The target is a YcfA family protein from Bryobacterales, possibly a single domain of it: MAIQIKVRDLVTFLTGHGWQLKNTEGGHHHYVHPAKPGKVTLVGERGDDIGGFLLNSILRQAGLTLKEFRAWLNR

The starting binder is a nanobody (VHH) of 120 residues: QVQLQESGGGLVQPGGSLRLSCAASGSSVIIPIMGWYRQAPGKQREQVATITLFGVTFYADSVKGRFTISRDNAKNTVYLQMNSLKPEDTAVYYCNARWLNDDFPLDDSWGQGTQVTVSS

Co-folded model of the target and the binder:
């Protein structure tokens, strides 16, 4: 079942795991992690809803899983 | 708005220890990043240590091995255990919380500061 959540919750989860906003270009918010290579890019604003393949794709880019995220949301 | 209340500063001899505490109140928001900064007279404010919601820590090189940051998420409280204190650690120590709102990037909240003085 596809989950729909607020982008702000995803941002909180990413920053809680050490991802930091580096810059924003045209609505694209680029995050980096001091101990991990690469970047994670979010599109949209913190009040927006996100779900489906996009949510899963962002979590995978960060080395995180939907299972971990859902467990935190249900805390 | 997040309000921060610091405690634990004081006067201590070189080699001594202090434990700073900072409790966040006035908000029900989750605070993804909390930390400690310091400013000595005539110097710029510098990062000392930060800790994220899930325990990722960052330390300034000058304090690594001597200072330990921790947090209690149930109390929205961050702690700084300062061991092996040196005169160079003398500064006003400020608590910082970075938190999210719906319309803007991370907001900063700052405490009023607590004086740490290391001298004989």

Residues are numbered sequentially along each chain, not by an antibody scheme. Every structure and outcome here is a model prediction, and experiments could show something different.

The site centers on a target helix carrying R8, V11, T12, F13, T15, G16 and H17, with nearby loops and strands and W72 from another helix. In the binder's CDR1, I30 rests on target T12 and W72, and P32 on T15. In CDR2, T52 hydrogen-bonds to the backbone of target G16, L53 touches W72, and V56 lies against H17 and G18. Binder F54 packs against F13, G16, H17 and W72, with a backbone hydrogen bond to G16. In CDR3, L100 contacts target V11 and R46 and bonds through its backbone to R8.

Each candidate is made from the running best, initially the starting binder, and compared with it. Edits always name binder residues.

Summary for I33F: a large predicted setback. I33, in CDR1, has no steady contact with the target, and with an aromatic ring in its place the model cannot settle on a binding pose. No direct contact of I33 explains the result, and the edit is dropped.

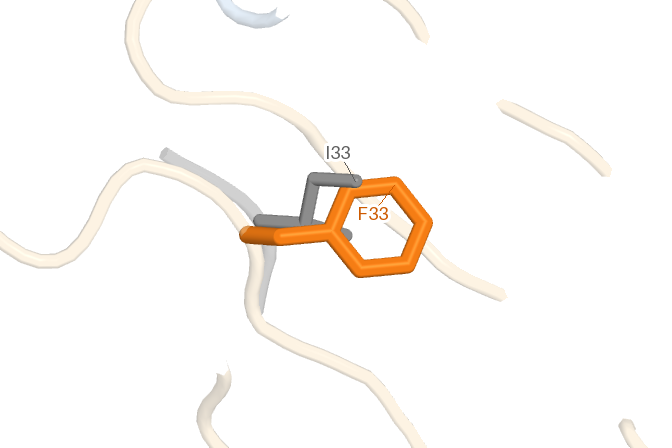
I33F, with no target residue near enough to draw; close-ups show the old side chain in gray, the new one in orange and target residues in blue. These views use one predicted model apiece and draw its polar contacts as dashes; the text goes by what most predictions agree on, which may be fewer bonds.

P105E is predicted to be neutral for binding. Neither proline nor glutamate at this CDR3 position holds a contact with the target, so the new negative charge apparently finds no partner. Binder L53 picks up a contact with target G16, to little effect. The running best stays as it is.

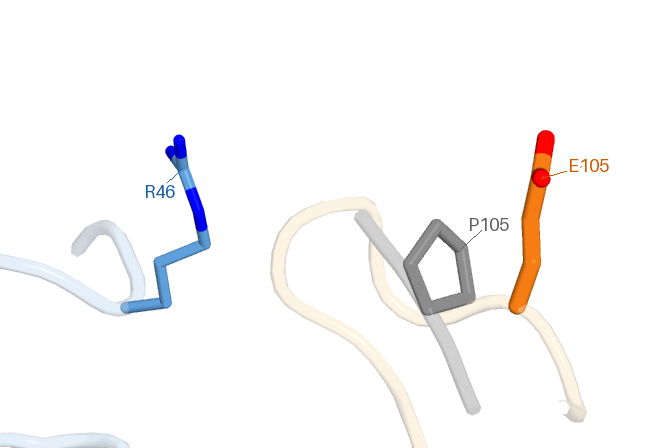
P105E, shown with target R46.

T52N on the target: probable impairment, and a severe one. T52 in CDR2 both packs against target G16 and hydrogen-bonds to its backbone, whereas the asparagine variant has no reliable pose. Asparagine can also donate a hydrogen bond, but its polar group sits farther out, which may not suit such a close approach. T52 stays.

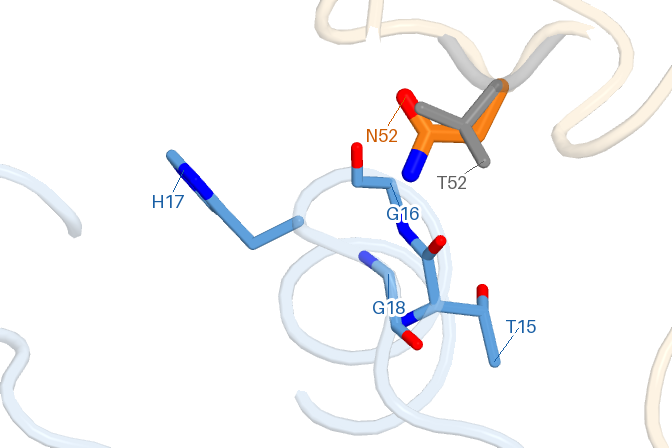
T52N laid onto the earlier design's pose, with target T15, G16, H17 and G18.

Against the target, P32D+F54V makes for a far worse predicted binder. The candidate cannot be placed with confidence. It puts a negative charge where P32 meets target T15, and shrinks the ring that spans F13, G16, H17 and W72 to a short, branched side chain. Either edit could be responsible, and neither is kept.

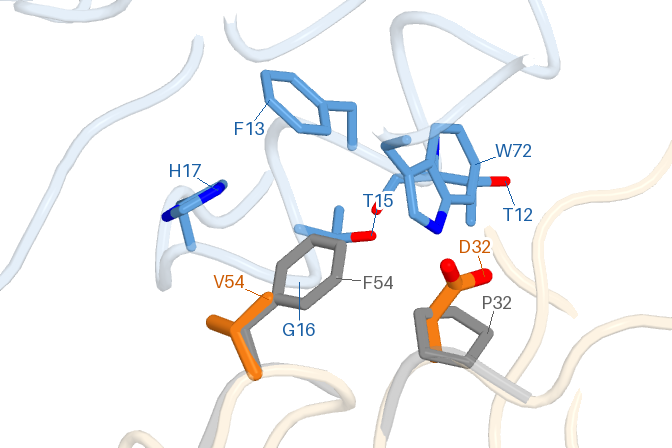
P32D+F54V laid onto the earlier design's pose, with target T12, F13, T15, G16, H17 and W72.

Once P32K is in the sequence, affinity is expected to be much lower. Proline's contact with target T15 gives way to an uncertain pose. The facing stretch of helix offers uncharged threonines, so lysine's charge may be poorly compensated there. The edit is discarded.

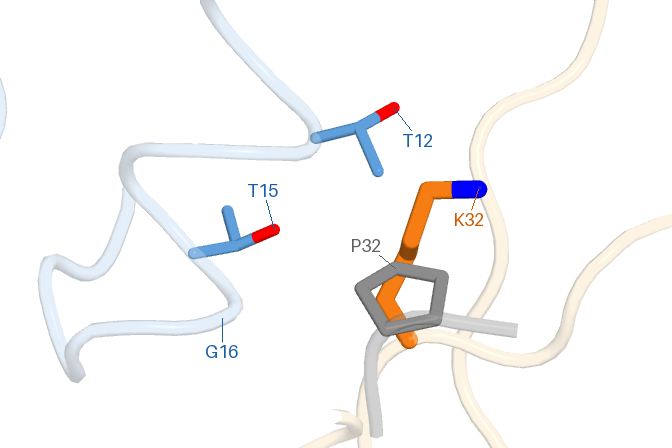
P32K, shown with target T12, T15 and G16.

Summary for L53D: a major setback in the model. L53 in CDR2 leans on target W72, and with aspartate no convincing complex emerges. A carboxylate is costly to strip of water, which plausibly makes it a poor substitute for leucine beside a tryptophan ring. Leucine remains.

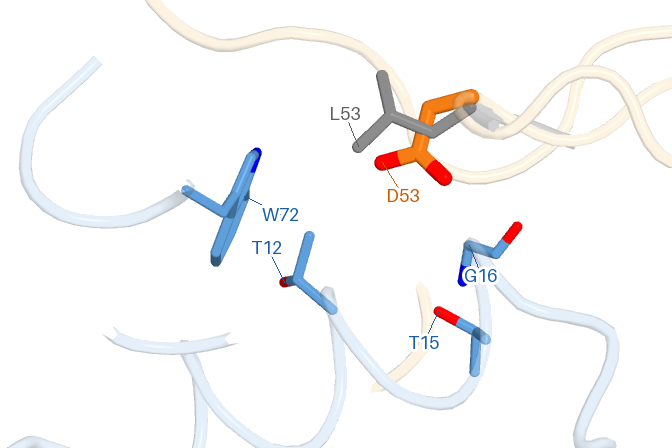
L53D laid onto the earlier design's pose, with target T12, T15, G16 and W72.

P32Q is favorable for predicted binding. Where proline touches only target T15, glutamine lies along both T12 and T15 and hydrogen-bonds to T12. A neutral amide seems to suit these threonines, offering a polar partner without the charge that lysine brings. Elsewhere, binder P105 gains a contact with target L21, while F54 loses its backbone bond to G16. This candidate becomes the running best.

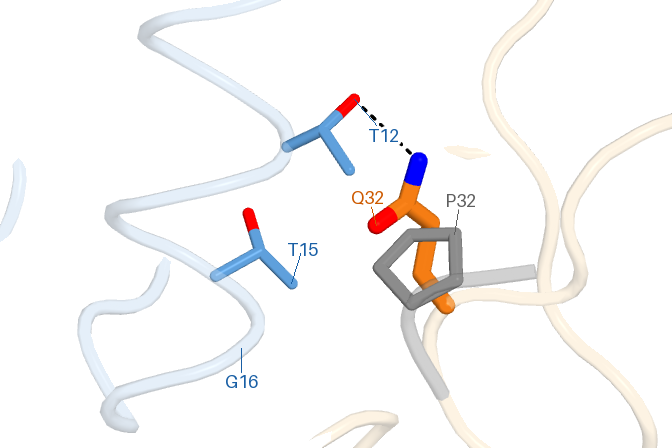
P32Q, shown with target T12, T15 and G16.

L100I on the target: probable impairment. In the running best, L100 in CDR3 packs against target R8, V11 and R46, but isoleucine reaches only the arginines. Binder Q32 and I33 also lose touch with T15, and F104 with V7, although P105 gains a backbone hydrogen bond to R46. The two side chains are similarly hydrophobic, so the likely issue is shape, since isoleucine branches closer to the backbone. L100 is retained.

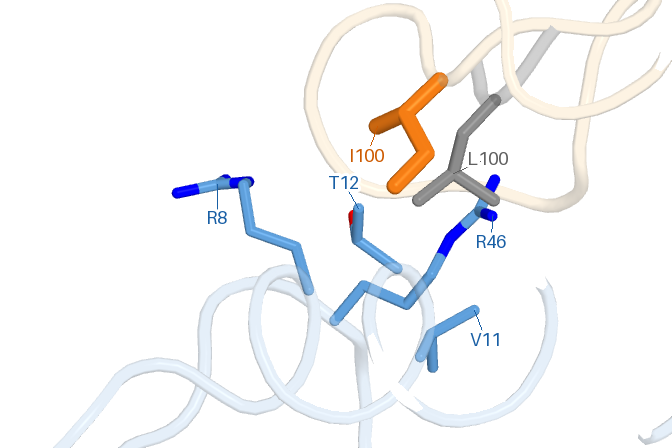
L100I, shown with target R8, V11, T12 and R46.

Against the target, D103N+L106F makes for a better binder, as modelled. Both positions lie in CDR3. L106 only grazes target T15, whereas F106 settles onto V11 and the strand residue L21, nonpolar partners well suited to a phenyl ring. N103 gives up the backbone hydrogen bond that D103 makes to target R46.

Elsewhere, binder T52 gains contact with T15 and F58 with G18, while Q32 and I33 lose contact with T15. The ring's new packing is a plausible source of the gain, but the edits arrive together and cannot be credited separately. Both join P32Q in the running best.

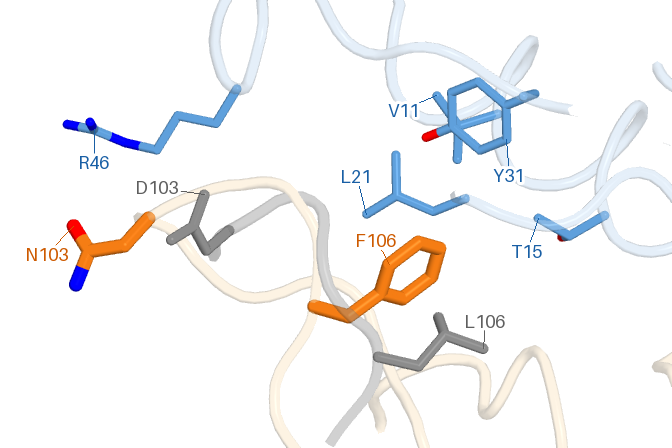
D103N+L106F, shown with target V11, T15, L21, Y31 and R46.

Once F54G+F106L is in the sequence, predicted affinity falls steeply. Glycine removes the CDR2 side chain that covers target F13, G16, H17 and W72, and leucine undoes the CDR3 ring on V11 and L21. The model finds no dependable pose. Earlier designs dock with L106, which casts suspicion on the loss of F54 without isolating it. Both phenylalanines stay.

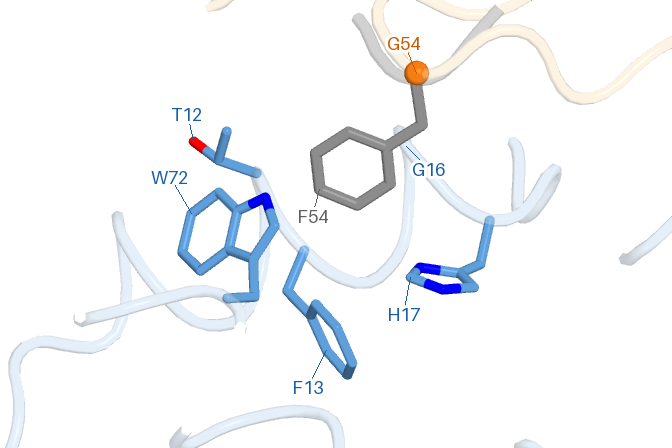
The F54G edit, shown with target T12, F13, G16, H17 and W72.

Summary for T52L+L53Y: a large computed setback. Leucine lacks the hydroxyl with which T52 can bond to the backbone of target G16. Tyrosine adds bulk at position 53, where leucine now only brushes target T12 and G16. The pose becomes uncertain, perhaps through the lost bond, crowding against the helix, or both. The pair is set aside.

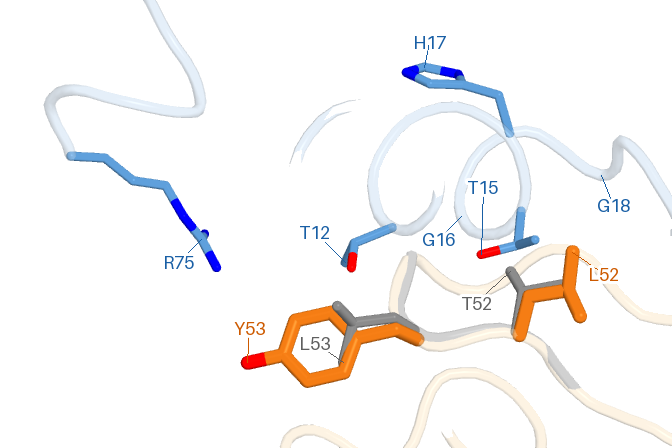
T52L+L53Y laid onto the earlier design's pose, with target T12, T15, G16, H17, G18 and R75.

V56T is predicted to be strongly unfavorable for binding. V56 in CDR2 rests on target H17 and G18, and the threonine variant has no well-defined placement. The two side chains are nearly the same shape, with a hydroxyl replacing a methyl. This suggests that the spot needs a nonpolar surface, though the contacts alone hardly explain so large an effect. Valine is kept.

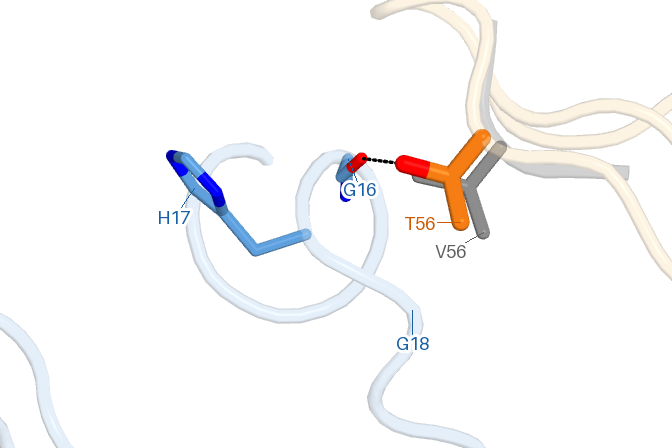
V56T, shown with target G16, H17 and G18.

F106Y on the target: probable impairment. Phenylalanine packs on target V11 and L21, while tyrosine leaves both and just skims T15. Binder T52 loses its contact with T15, F104 with V7, and P105 with L21. A new salt bridge from binder D102 to target R8 does not make up the difference. The added hydroxyl probably fits this nonpolar patch poorly, and F106 stays.

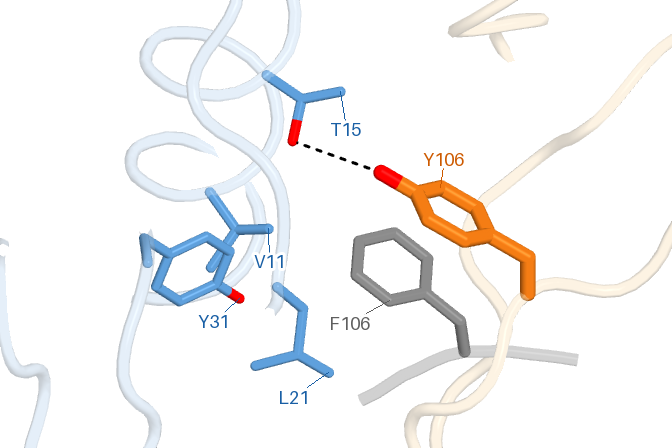
F106Y, shown with target V11, T15, L21 and Y31.

Against the target, F54P+F58W is expected to make for a much worse binder. Proline takes away the ring on target F13, G16, H17 and W72 and constrains the CDR2 backbone. Tryptophan enlarges F58, which already fits against target G18, Q20 and P34. No trustworthy pose results, and both edits are dropped. Valine, glycine and proline at 54 all come with large predicted losses, but each has a companion edit, so the case for F54 is circumstantial.

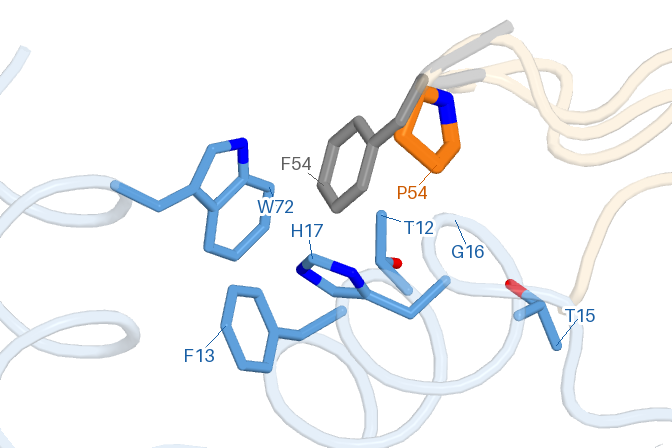
The F54P edit laid onto the earlier design's pose, with target T12, F13, T15, G16, H17 and W72.

Once I33F is in the current sequence, modelled affinity is higher. I33 has no steady contact in the running best, whereas phenylalanine reaches target T15 on the helix and Q20 on a strand. Its broad ring seems to fill space that isoleucine leaves open. I33F enters the running best.

The same edit is a large predicted setback in the starting binder. The two backgrounds differ by P32Q+D103N+L106F, so one or more of those edits presumably lets the ring fit. The neighbor at 32 is a natural suspect, but nothing singles it out. An edit's effect can depend on the sequence that receives it.

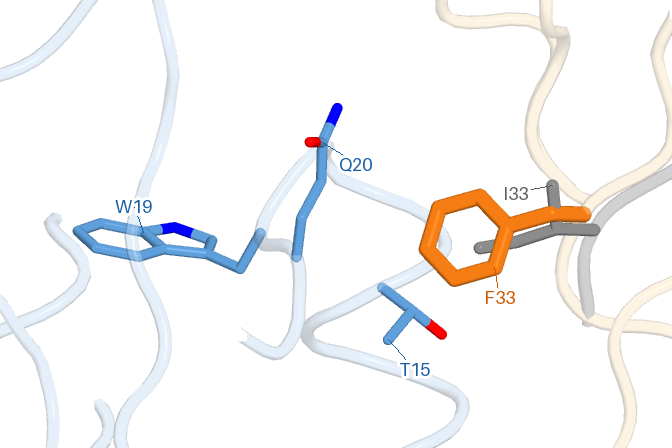
I33F, shown with target T15, W19 and Q20.

Summary for S28G+T57A: a neutral change in the prediction. Position 28 in CDR1 and position 57 in CDR2 make no lasting contact with the target before or after. Trimming these small polar side chains apparently leaves the interface undisturbed, and the running best is unchanged.

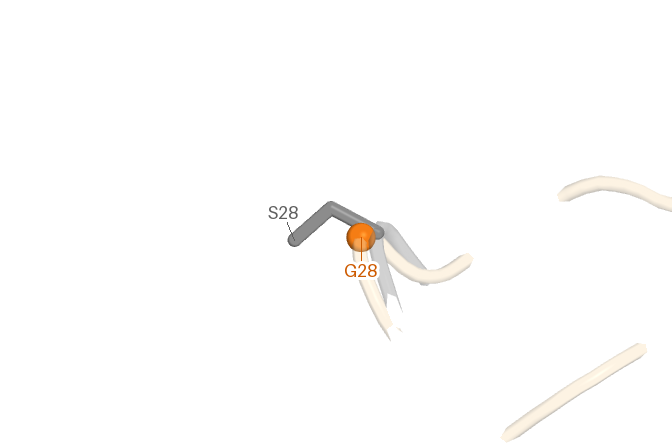
The S28G edit, with no target residue near enough to draw.

P105R is neutral for computed binding. Proline packs on target L21, while the longer arginine touches T24 instead, and binder V56 loses its contact with G18. With glutamate also neutral in an earlier background, position 105 looks tolerant of either charge. P105 is left in place.

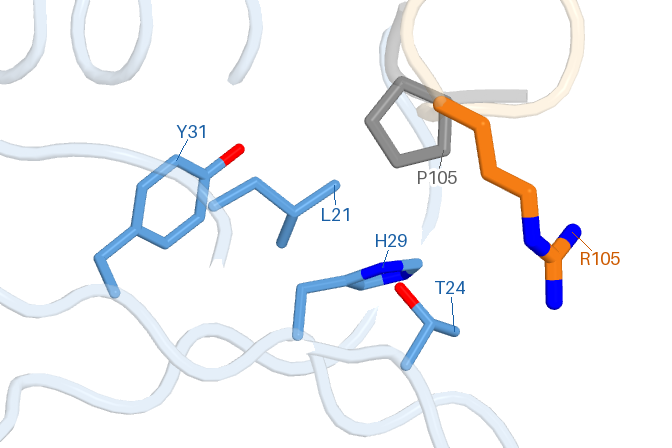
P105R, shown with target L21, T24, H29 and Y31.

Q32L+F33W on the target: probable impairment, by a wide margin. Leucine still packs on target T12 and T15 but cannot make glutamine's hydrogen bond to T12. Tryptophan keeps the contacts with T15 and Q20. Farther off, binder L100 comes away from R8 and V11, and V56 from G18. The lost bond or the bulkier ring may shift how the binder sits, and the two cannot be separated. Neither edit is carried forward.

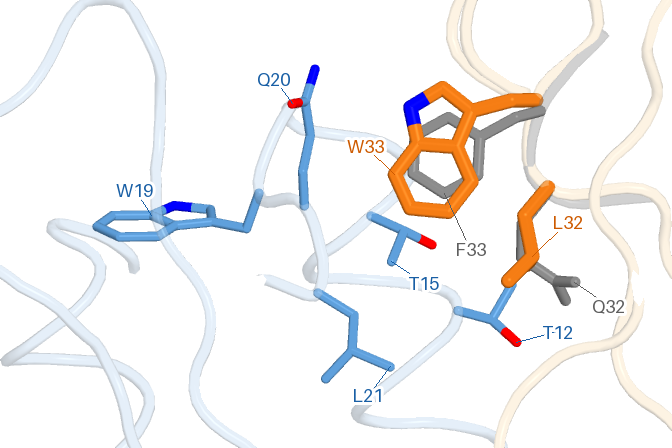
Q32L+F33W, shown with target T12, T15, W19, Q20 and L21.

The overall best design carries P32Q+I33F+D103N+L106F. It is predicted to bind far better than the starting binder, with moderate confidence in the modelled interface.

Its sequence is: QVQLQESGGGLVQPGGSLRLSCAASGSSVIIQFMGWYRQAPGKQREQVATITLFGVTFYADSVKGRFTISRDNAKNTVYLQMNSLKPEDTAVYYCNARWLNDNFPFDDSWGQGTQVTVSS

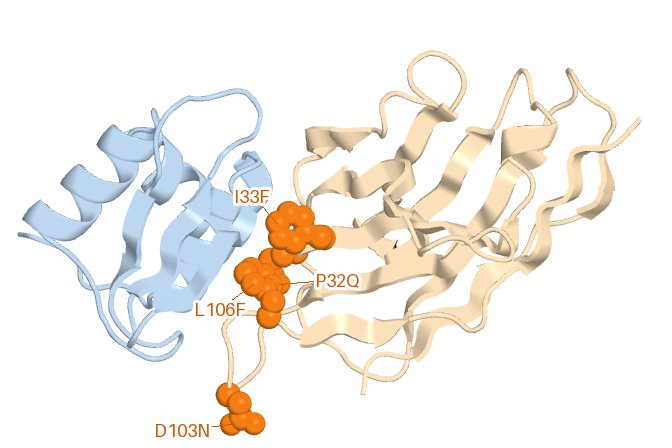
The final complex, with the target in pale blue, the binder in pale orange and the side chains that differ from the start as orange spheres.

For this target, the predictions favor a binder that fits closely along the helix and extends onto the neighboring strand. In CDR1, they favor a neutral hydrogen-bonding side chain at 32, with glutamine addressing target T12. Phenylalanine at 33 adds packing on T15 and Q20, but is favored only in the background that already has the other retained edits.

In CDR2, the predictions favor what is already there. That means a small hydroxyl-bearing threonine at 52 for the backbone of target G16, and a nonpolar valine at 56 against H17 and G18. Phenylalanine at 54 covers F13, G16, H17 and W72, and another at 58 covers G18, Q20 and P34, though neither is tested alone.

In CDR3, they favor leucine at 100 against target R8 and V11, and phenylalanine at 106, which in the final model rests on L21. Target R46 takes a backbone hydrogen bond from binder N101 and a salt bridge from D102, both untested by edits. Positions 28, 57 and 105 appear tolerant of the changes tried.

The predictions argue against lysine at 32, aspartate at 53, longer side chains at 52 and giving up the ring at 54. They also disfavor some seemingly conservative swaps: an added hydroxyl at 56 or 106, and shifted branching at 100.